Mutations in a minibinder against a polymerase nucleotidyl transferase domain-containing protein

The target is a polymerase nucleotidyl transferase domain-containing protein from Verrucomicrobiota.

Target sequence: MHRTHHNRRRPRANRRLPLRLWHPDVPGPLWNGTKRVRSKQISAYCRVVARESQPQRIILFGSYAAGSATPESDVDLIVVMPFQGSPTDQVVKIRGRAEAPFPMDLLVWKPGRMRRQDSFTRSVLREGKVMYEARHA

Starting binder sequence: QSPREEYKIELVKRLIERLKENKDDPERREFIIREIFDVMRNFGSNPAGRELYREAKRLLESLQ

Predicted complex (target, then binder):
Amino acid sequence: MHRTHHNRRRPRANRRLPLRLWHPDVPGPLWNGTKRVRSKQISAYCRVVARESQPQRIILFGSYAAGSATPESDVDLIVVMPFQGSPTDQVVKIRGRAEAPFPMDLLVWKPGRMRRQDSFTRSVLREGKVMYEARHA
Amino acid sequence: QSPREEYKIELVKRLIERLKENKDDPERREFIIREIFDVMRNFGSNPAGRELYREAKRLLESLQ
């Protein structure tokens, strides 16, 4: 009787991380080889976030908004919406409903945050690009 | 240091907690792991980022 040969590379009892690991002293791999994230991909992701989380606004900021992005750049987004609890819990919810296909730094602001006087808020409002804005009837 | 770095550190800590909550769901676990390392991608010179990297790695090893 000839046994069916199972030649599968047997995962050992070792843990294996299914993700590529970065090291603190080495930049992570480029998400798309040597290319930046395309604006159509960013827009498509913003539409998913808009559908799944129904924000008031989504703002692109940072190097992609400024036109200075490199293949190593994160896509920087702010989702403006009301929420309860901590901002980080809300970001986790948004990310869980809308998987980003590219490296991303996502922040969430309450609508009132847009009136703060700090330099970061002013920079975003001055230099950011509105990717989505909710309509009112 | 910067408000953005502090926010990312807090986000990674919350993602680690979410990973623990989803330890029995291999697909969800893998997704959260990718999120953790994506957020940490640019923390190479930040000591807090290095420590979070080690914590995340230890947690993943304990889930085998």
């Amino acid at each position: 009787m000839h046994r069916t040969h199972h030649n599968r590379r047997r995962p050992r009892a070792n843990r294996r991380l299914p993700l590529r690991l970065w090291h603190p002293d080495v930049p992570g791999p480029l998400w798309n080889g040597t290319k930046r994230v395309r604006s159509k991909q960013i827009s498509a992701y913003c539409r998913v976030v808009a559908r799944e989380s129904q924000p008031q606004r989504i703002i692109l900021f940072g190097s992609y908004a400024a036109g200075s992005a490199t293949p190593e750049s994160d896509v920087d987004l702010i989702v403006v919406m009301p929420f309860q609890g901590s901002p980080t819990d809300q970001v986790v919810k948004i990310r869980g409903r809308a998987e980003a296909p590219f490296p991303m730094d996502l922040l969430v602001w309450k609508p009132g945050r847009m009136r703060r006087q700090d330099s970061f808020t002013r920079s975003v409002l001055r230099e950011g690009k509105v990717m989505y804005e909710a309509r009112h009837a | 240091q910067s408000p953005r770095e502090e926010y990312k550190i807090e986000l990674v800590k919350r993602l680690i907690e979410r990973l623990k909550e989803n330890k029995d769901d291999p697909e969800r676990r893998e997704f959260i792991i990718r999120e953790i390392f994506d957020v940490m991608r640019n923390f190479g010179s930040n000591p807090a980022g290095r420590e979070l990297y080690r914590e995340a790695k230890r947690l993943l090893e304990s889930l085998q």

All structures and binding outcomes described here are computational predictions, not measurements.

The first mutant combines Pro3Glu and Leu15Phe, and is predicted to be beneficial relative to the starting design. Leu15, on the binder's first helix, rests against target Val92; phenylalanine keeps that contact and also reaches target Arg95. The larger ring plausibly buries more surface, though Pro3Glu could contribute without touching the target. This mutant becomes the parent, the design on which further mutations are made and judged.

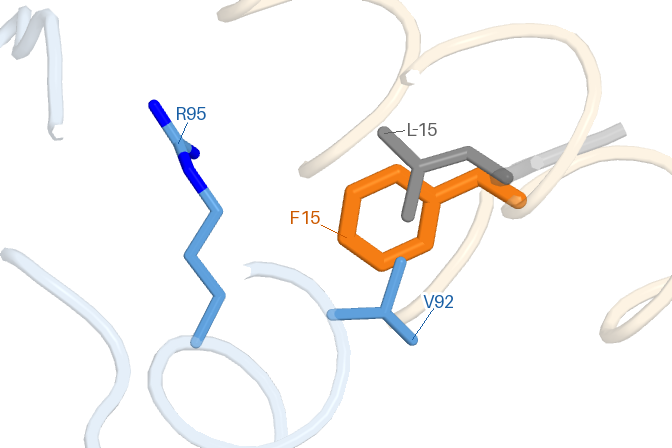
Leu15Phe beside target Val92 and Arg95, with the old side chain gray, the new one orange and target residues blue. Here and below, any dashes link polar atoms that lie close in one sampled model; the description keeps to bonds found in a majority of the models.

Arg18Leu, Asn22Tyr and Leu63Val are together predicted to be neutral. Binder Arg18 lies against target Val92, which the shorter leucine only grazes, while the other two positions stay clear of the target. The full contact at position 18 therefore seems dispensable. The parent is kept.

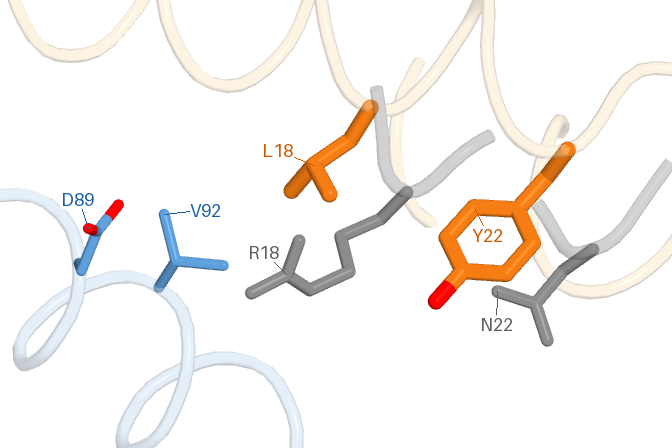
Arg18Leu and Asn22Tyr, with target Asp89 and Val92.

Arg4Gln is predicted to destabilize the complex. Near the start of the first helix, Arg4 forms salt bridges with target Asp76 and Asp105, whereas glutamine finds no lasting partner. This acidic patch appears to need a long, positively charged side chain, and Arg4 stays.

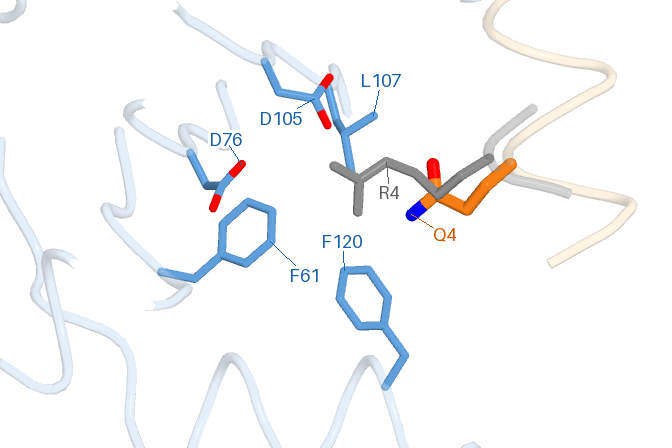
Arg4Gln near target Asp76 and Asp105.

With Asn22Tyr and Arg28Leu, predicted affinity falls. Neither original residue engages the target, but Tyr22 brushes target Arg3 and Leu28 meets target Arg10. Binder Asp25 also pairs with that Arg10, and binder Phe31 reaches target Pro11. These added contacts do not explain the decline, and the pair is dropped.

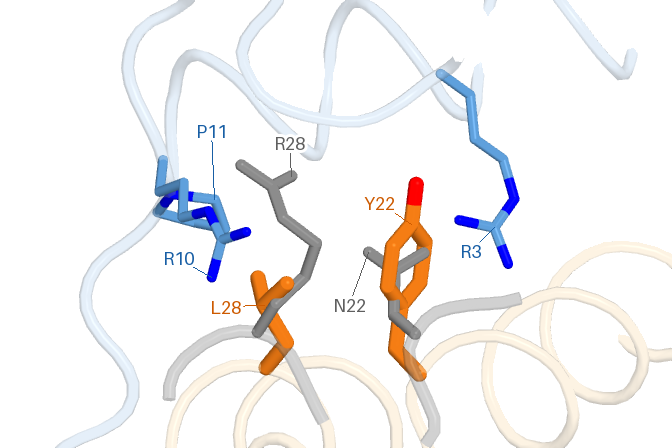
Arg28Leu and Asn22Tyr, with target Arg3, Arg10 and Pro11.

The combination of Arg14Lys, Gly44Lys and Tyr53Ser is predicted to be advantageous. Lys14 preserves arginine's salt bridge to target Asp89 and hydrogen bond to Thr88, and adds a hydrogen bond to Ser86. The binder shifts, and its Glu10 also bonds to target Thr88. Meanwhile, loop position 44 loses a faint contact with target Pro24, and Ser53, on the third helix, gives up tyrosine's contacts with target Trp22, His23 and Pro24. The richer polar network may outweigh those losses, but no single mutation can be credited. All three enter the parent.

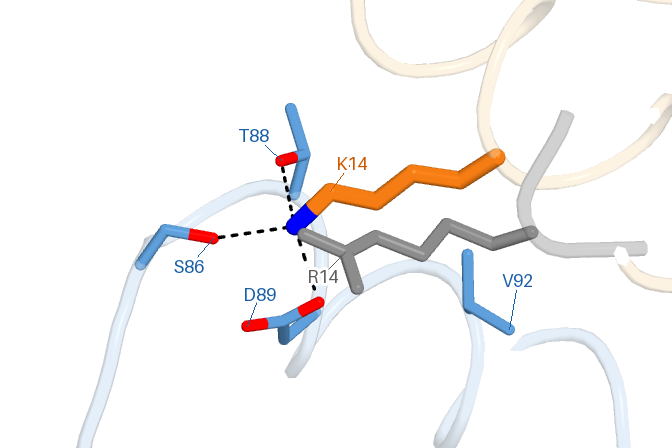
Arg14Lys among target Ser86, Thr88, Asp89 and Val92.

Glu35Gln is predicted to stabilize the complex. On the second helix, Glu35 forms a salt bridge with target Arg95 but also sits close to the negatively charged target Glu99. Glutamine hydrogen-bonds to both. Its neutral amide can donate and accept hydrogen bonds, and relief from repulsion probably more than repays the lost salt bridge. Gln35 is carried forward.

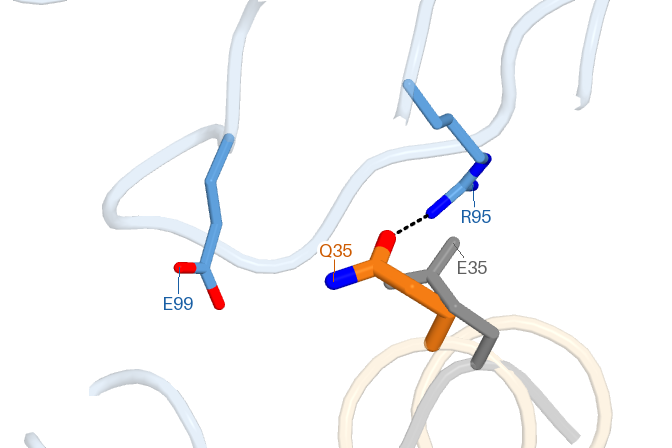
Glu35Gln with target Arg95 and Glu99.

A mutant carrying Phe31Leu, Arg41Ala and Ala56Glu is predicted to be strongly deleterious. Ala41 loses arginine's salt bridge to target Asp74 and its contact with Pro103, making a backbone hydrogen bond to target Trp31 in a shifted pose. Leu31 still meets target Glu99 but no longer Gly96, and Glu56 abandons alanine's contact with target Trp22. Binder Asp38 also loses its bond to the backbone of target Met104. Any of these losses could matter, and the parent stands.

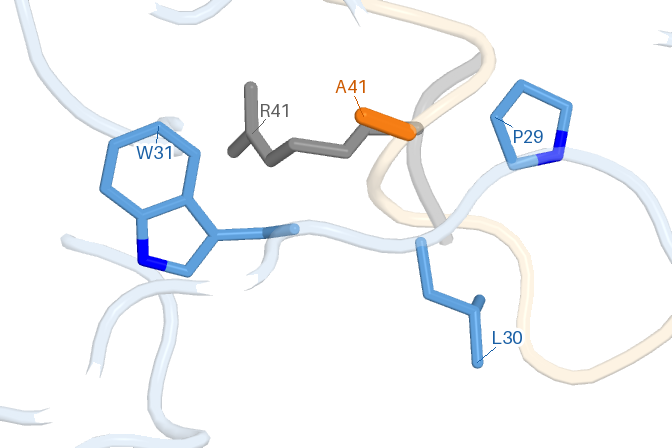
Arg41Ala near target Pro29, Leu30 and Trp31, with the old binder superimposed on the new pose.

Glu27Val is predicted to be neutral. Neither side chain at this second-helix position holds a contact with the target, which probably explains why removing the charge matters so little. It is not adopted.

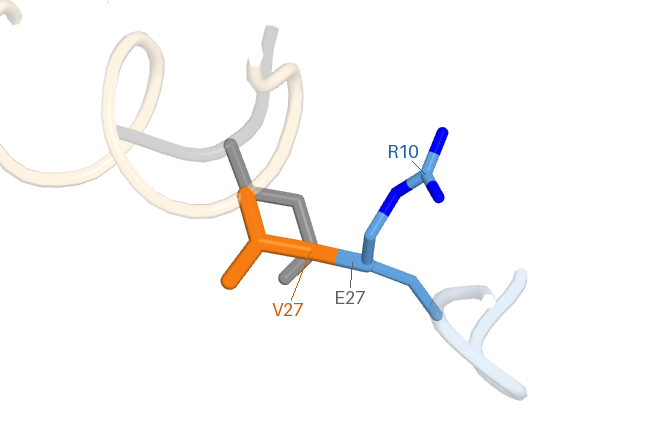
Glu27Val with target Arg10.

Pairing Glu10His with Asn22Tyr is predicted to be damaging. His10 still touches target Thr88 but lacks glutamate's hydrogen bond to it, and binder Lys14 loses its bonds to target Ser86 and Thr88. Glu10 may help position Lys14, a helical turn away. Position 22 remains out of contact, making histidine the likelier cause. Neither mutation is kept.

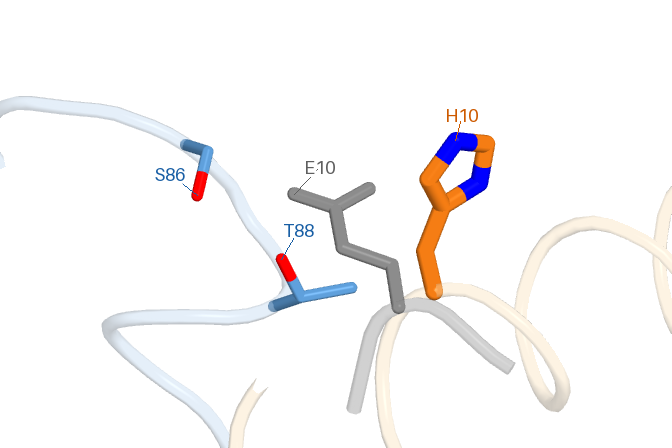
Glu10His beside target Ser86 and Thr88.

Asn22Tyr and Arg28Leu, retried on the current parent, are predicted to be tolerated, with no gain. This time neither new residue engages the target, and contacts lapse between binder Arg18 and target Val92 and between binder Lys57 and target Trp22. The pair's effect apparently depends on the surrounding sequence or pose. The parent is unchanged.

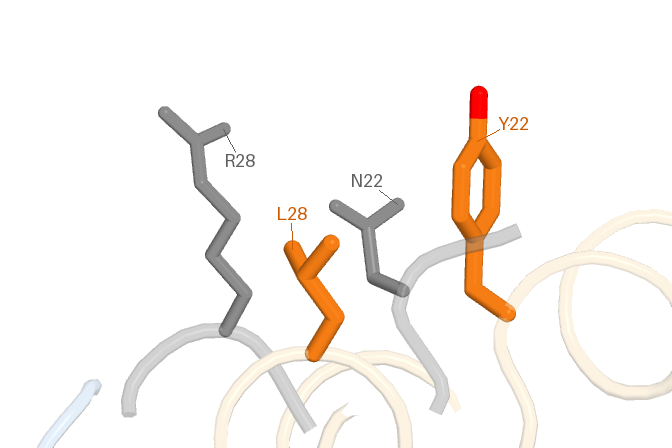
Asn22Tyr and Arg28Leu, with no target residue near enough to draw.

When Arg4Gln, Glu10His and Asn22Tyr are combined, predicted affinity falls sharply. Gln4 forfeits the salt bridge to target Asp105. His10 does hydrogen-bond to target Thr88 here, yet binder Lys14 again loses its bonds to target Ser86 and Thr88. The drop exceeds that from Glu10His and Asn22Tyr alone, reinforcing the case for Arg4. The mutant is set aside.

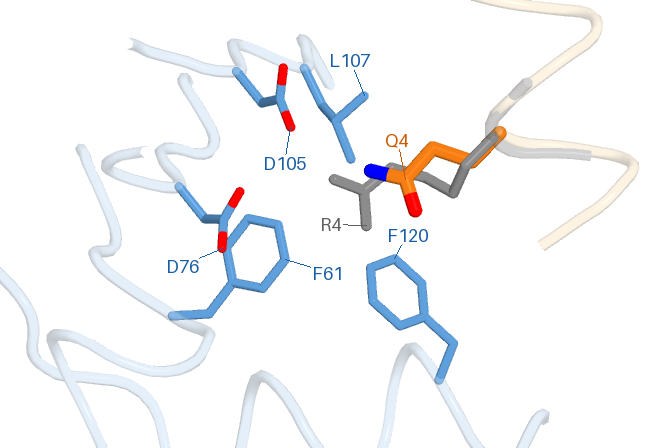
Arg4Gln with target Phe61, Asp76, Asp105, Leu107 and Phe120.

Arg4Gln and Glu10His together with Asn42Ile are predicted to be severely damaging. The salt bridge to target Asp105 and the hydrogen bonds from binder Lys14 disappear as before. In the binder's loop, Ile42 lies against target Asp74 but cannot replace asparagine's hydrogen bond, and binder Arg41 loses its salt bridge to the same residue. Placing a nonpolar group beside that carboxylate may add to the cost. None is retained.

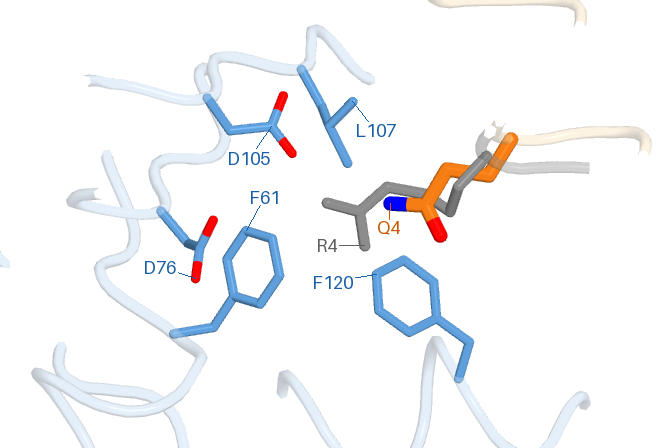
Arg4Gln and nearby target residues, including Asp76 and Asp105.

Ile36Leu, Asn42Met and Lys44Leu are jointly predicted to be deleterious. Met42 loses the hydrogen bond to target Asp74. Light contacts also vanish between position 36 and target Trp22, and between position 44 and target Pro24, Val26 and Pro27. New bonds from binder Lys57 to the target backbone at Leu19 and Trp22 seem insufficient to compensate, and the parent remains.

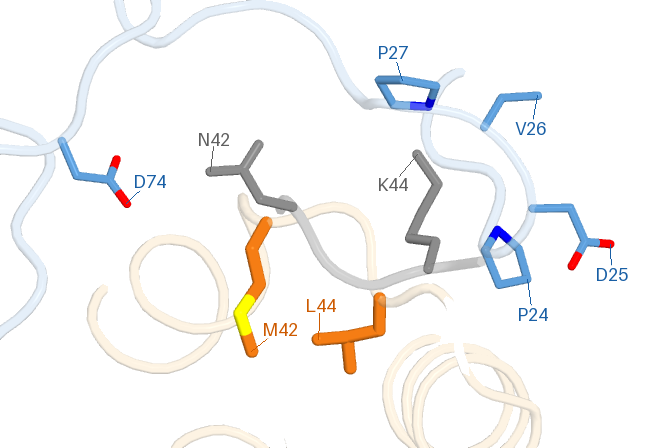
Lys44Leu and Asn42Met, with target Pro24, Asp25, Val26, Pro27 and Asp74.

Arg28Leu alone is predicted to be neutral. Neither residue maintains a target contact. Binder Arg34 no longer sits close to the similarly charged target Arg16, but this brings no evident benefit, and Arg28 stays.

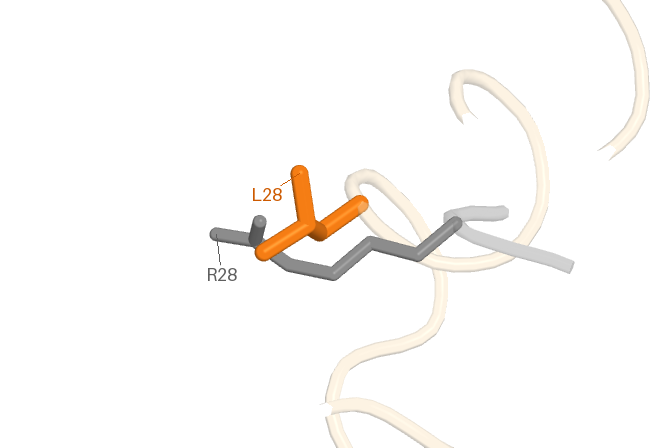
Arg28Leu, with no target residue within drawing range.

Phe37Met, Asp38Ile and Arg41Met are predicted to destabilize the complex greatly. Met37 keeps contact with target Leu17 and Trp22 but not Gly28. Ile38 trades a salt bridge to target Arg95 and a backbone bond to Met104 for contact with Pro101, Phe102 and Pro103. Met41 meets target Leu30, Trp31 and Pro103 but cannot pair with Asp74, and binder Lys14 loses its hydrogen bonds. Nonpolar contact appears a poor substitute for the second helix's charge pairs, and the mutant is discarded.

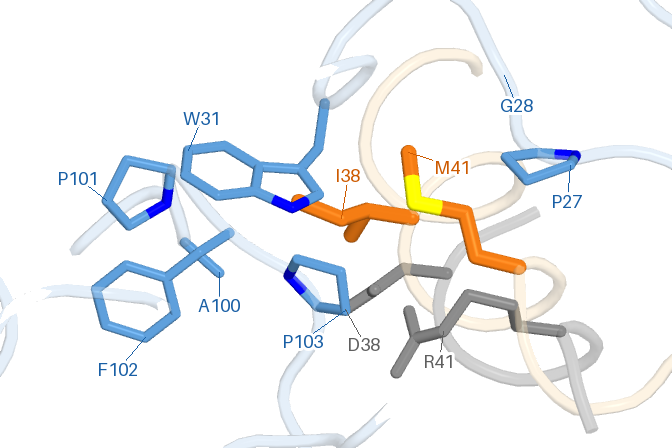
Arg41Met and Asp38Ile near target Trp31, Pro101, Phe102 and Pro103.

Predicted affinity falls with Glu30Tyr and Asn42His. Glu30 only skims target Arg16, whereas tyrosine hydrogen-bonds to the backbone of target Leu17. His42 retains the bond to target Asp74 and also rests against it. The binder shifts, but the contacts offer no clear reason for the decline. The parent is retained.

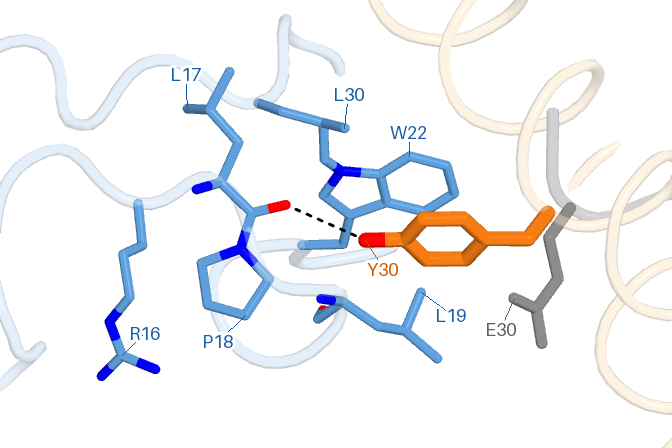
Glu30Tyr near target Arg16, Leu17, Leu19 and Trp22.

Asp38Glu with Arg41Gln is predicted to be highly deleterious. Glu38 keeps its charge but loses aspartate's links to target Arg95 and Met104, ending up near the acidic Glu99. Gln41 bonds to the backbone of target Pro29 instead of engaging Asp74 and Pro103. Binder Leu11 also loses contact with target Thr88, and binder Lys14 its hydrogen bonds. Length at position 38 and charge at 41 may both matter, though their effects are not separated. Neither mutation is adopted.

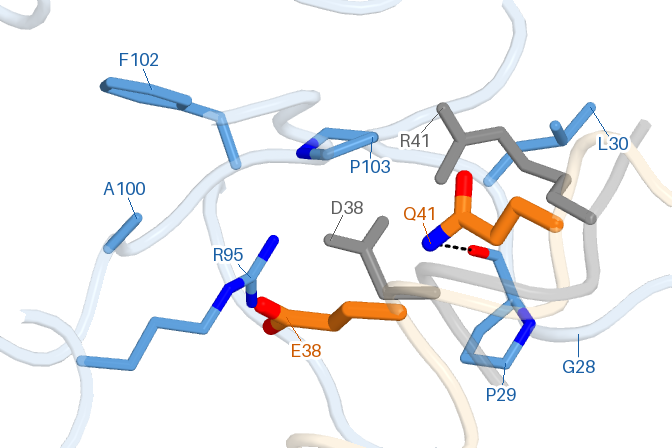
Arg41Gln and Asp38Glu near target Pro29, Arg95 and Pro103.

The best design carries Pro3Glu, Arg14Lys, Leu15Phe, Glu35Gln, Gly44Lys and Tyr53Ser. Its interface is confidently modelled, and it is predicted to bind far better than the starting design.

Final binder sequence: QSEREEYKIELVKKFIERLKENKDDPERREFIIRQIFDVMRNFKSNPAGRELSREAKRLLESLQ

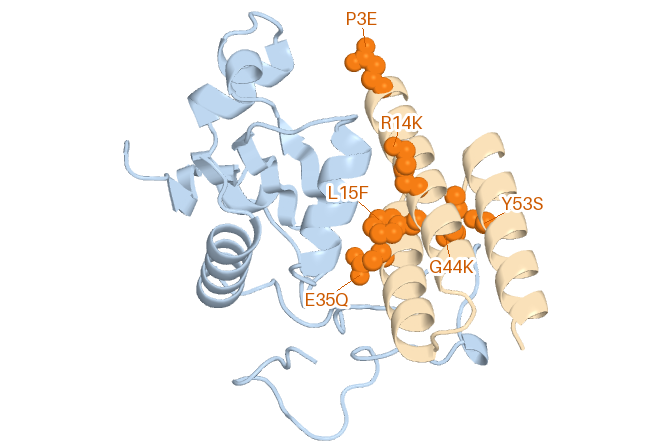
The final complex, with the target pale blue, the binder pale orange and side chains that differ from the start as orange spheres.

The predictions favor a binder that meets the target's acidic residues with long positive side chains: Arg4 and Lys8 at target Asp105, and Arg41 at target Asp74, supported by Asn42. Around target Arg95, they favor the short acid Asp38 and the neutral amide Gln35, which also suits target Glu99. Binder Glu10 and Lys14 supply the polar network around target Ser86, Thr88 and Asp89. Of these preferences, only Arg4 and Gln35 rest on single mutations.

In the favored model, nonpolar contact comes from binder Tyr7, Leu11 and Phe15 against target Leu107, Val91 and Val92, respectively, and from binder Phe37, Ala56 and Leu60 around target Trp22. Changes at binder positions 22, 27 and 28 offer no predicted gain. The predictions argue against removing Arg4, placing an acid close to target Glu99, disturbing the Glu10 and Lys14 network, or exchanging the polar groups at binder positions 38, 41 and 42 for hydrophobic ones.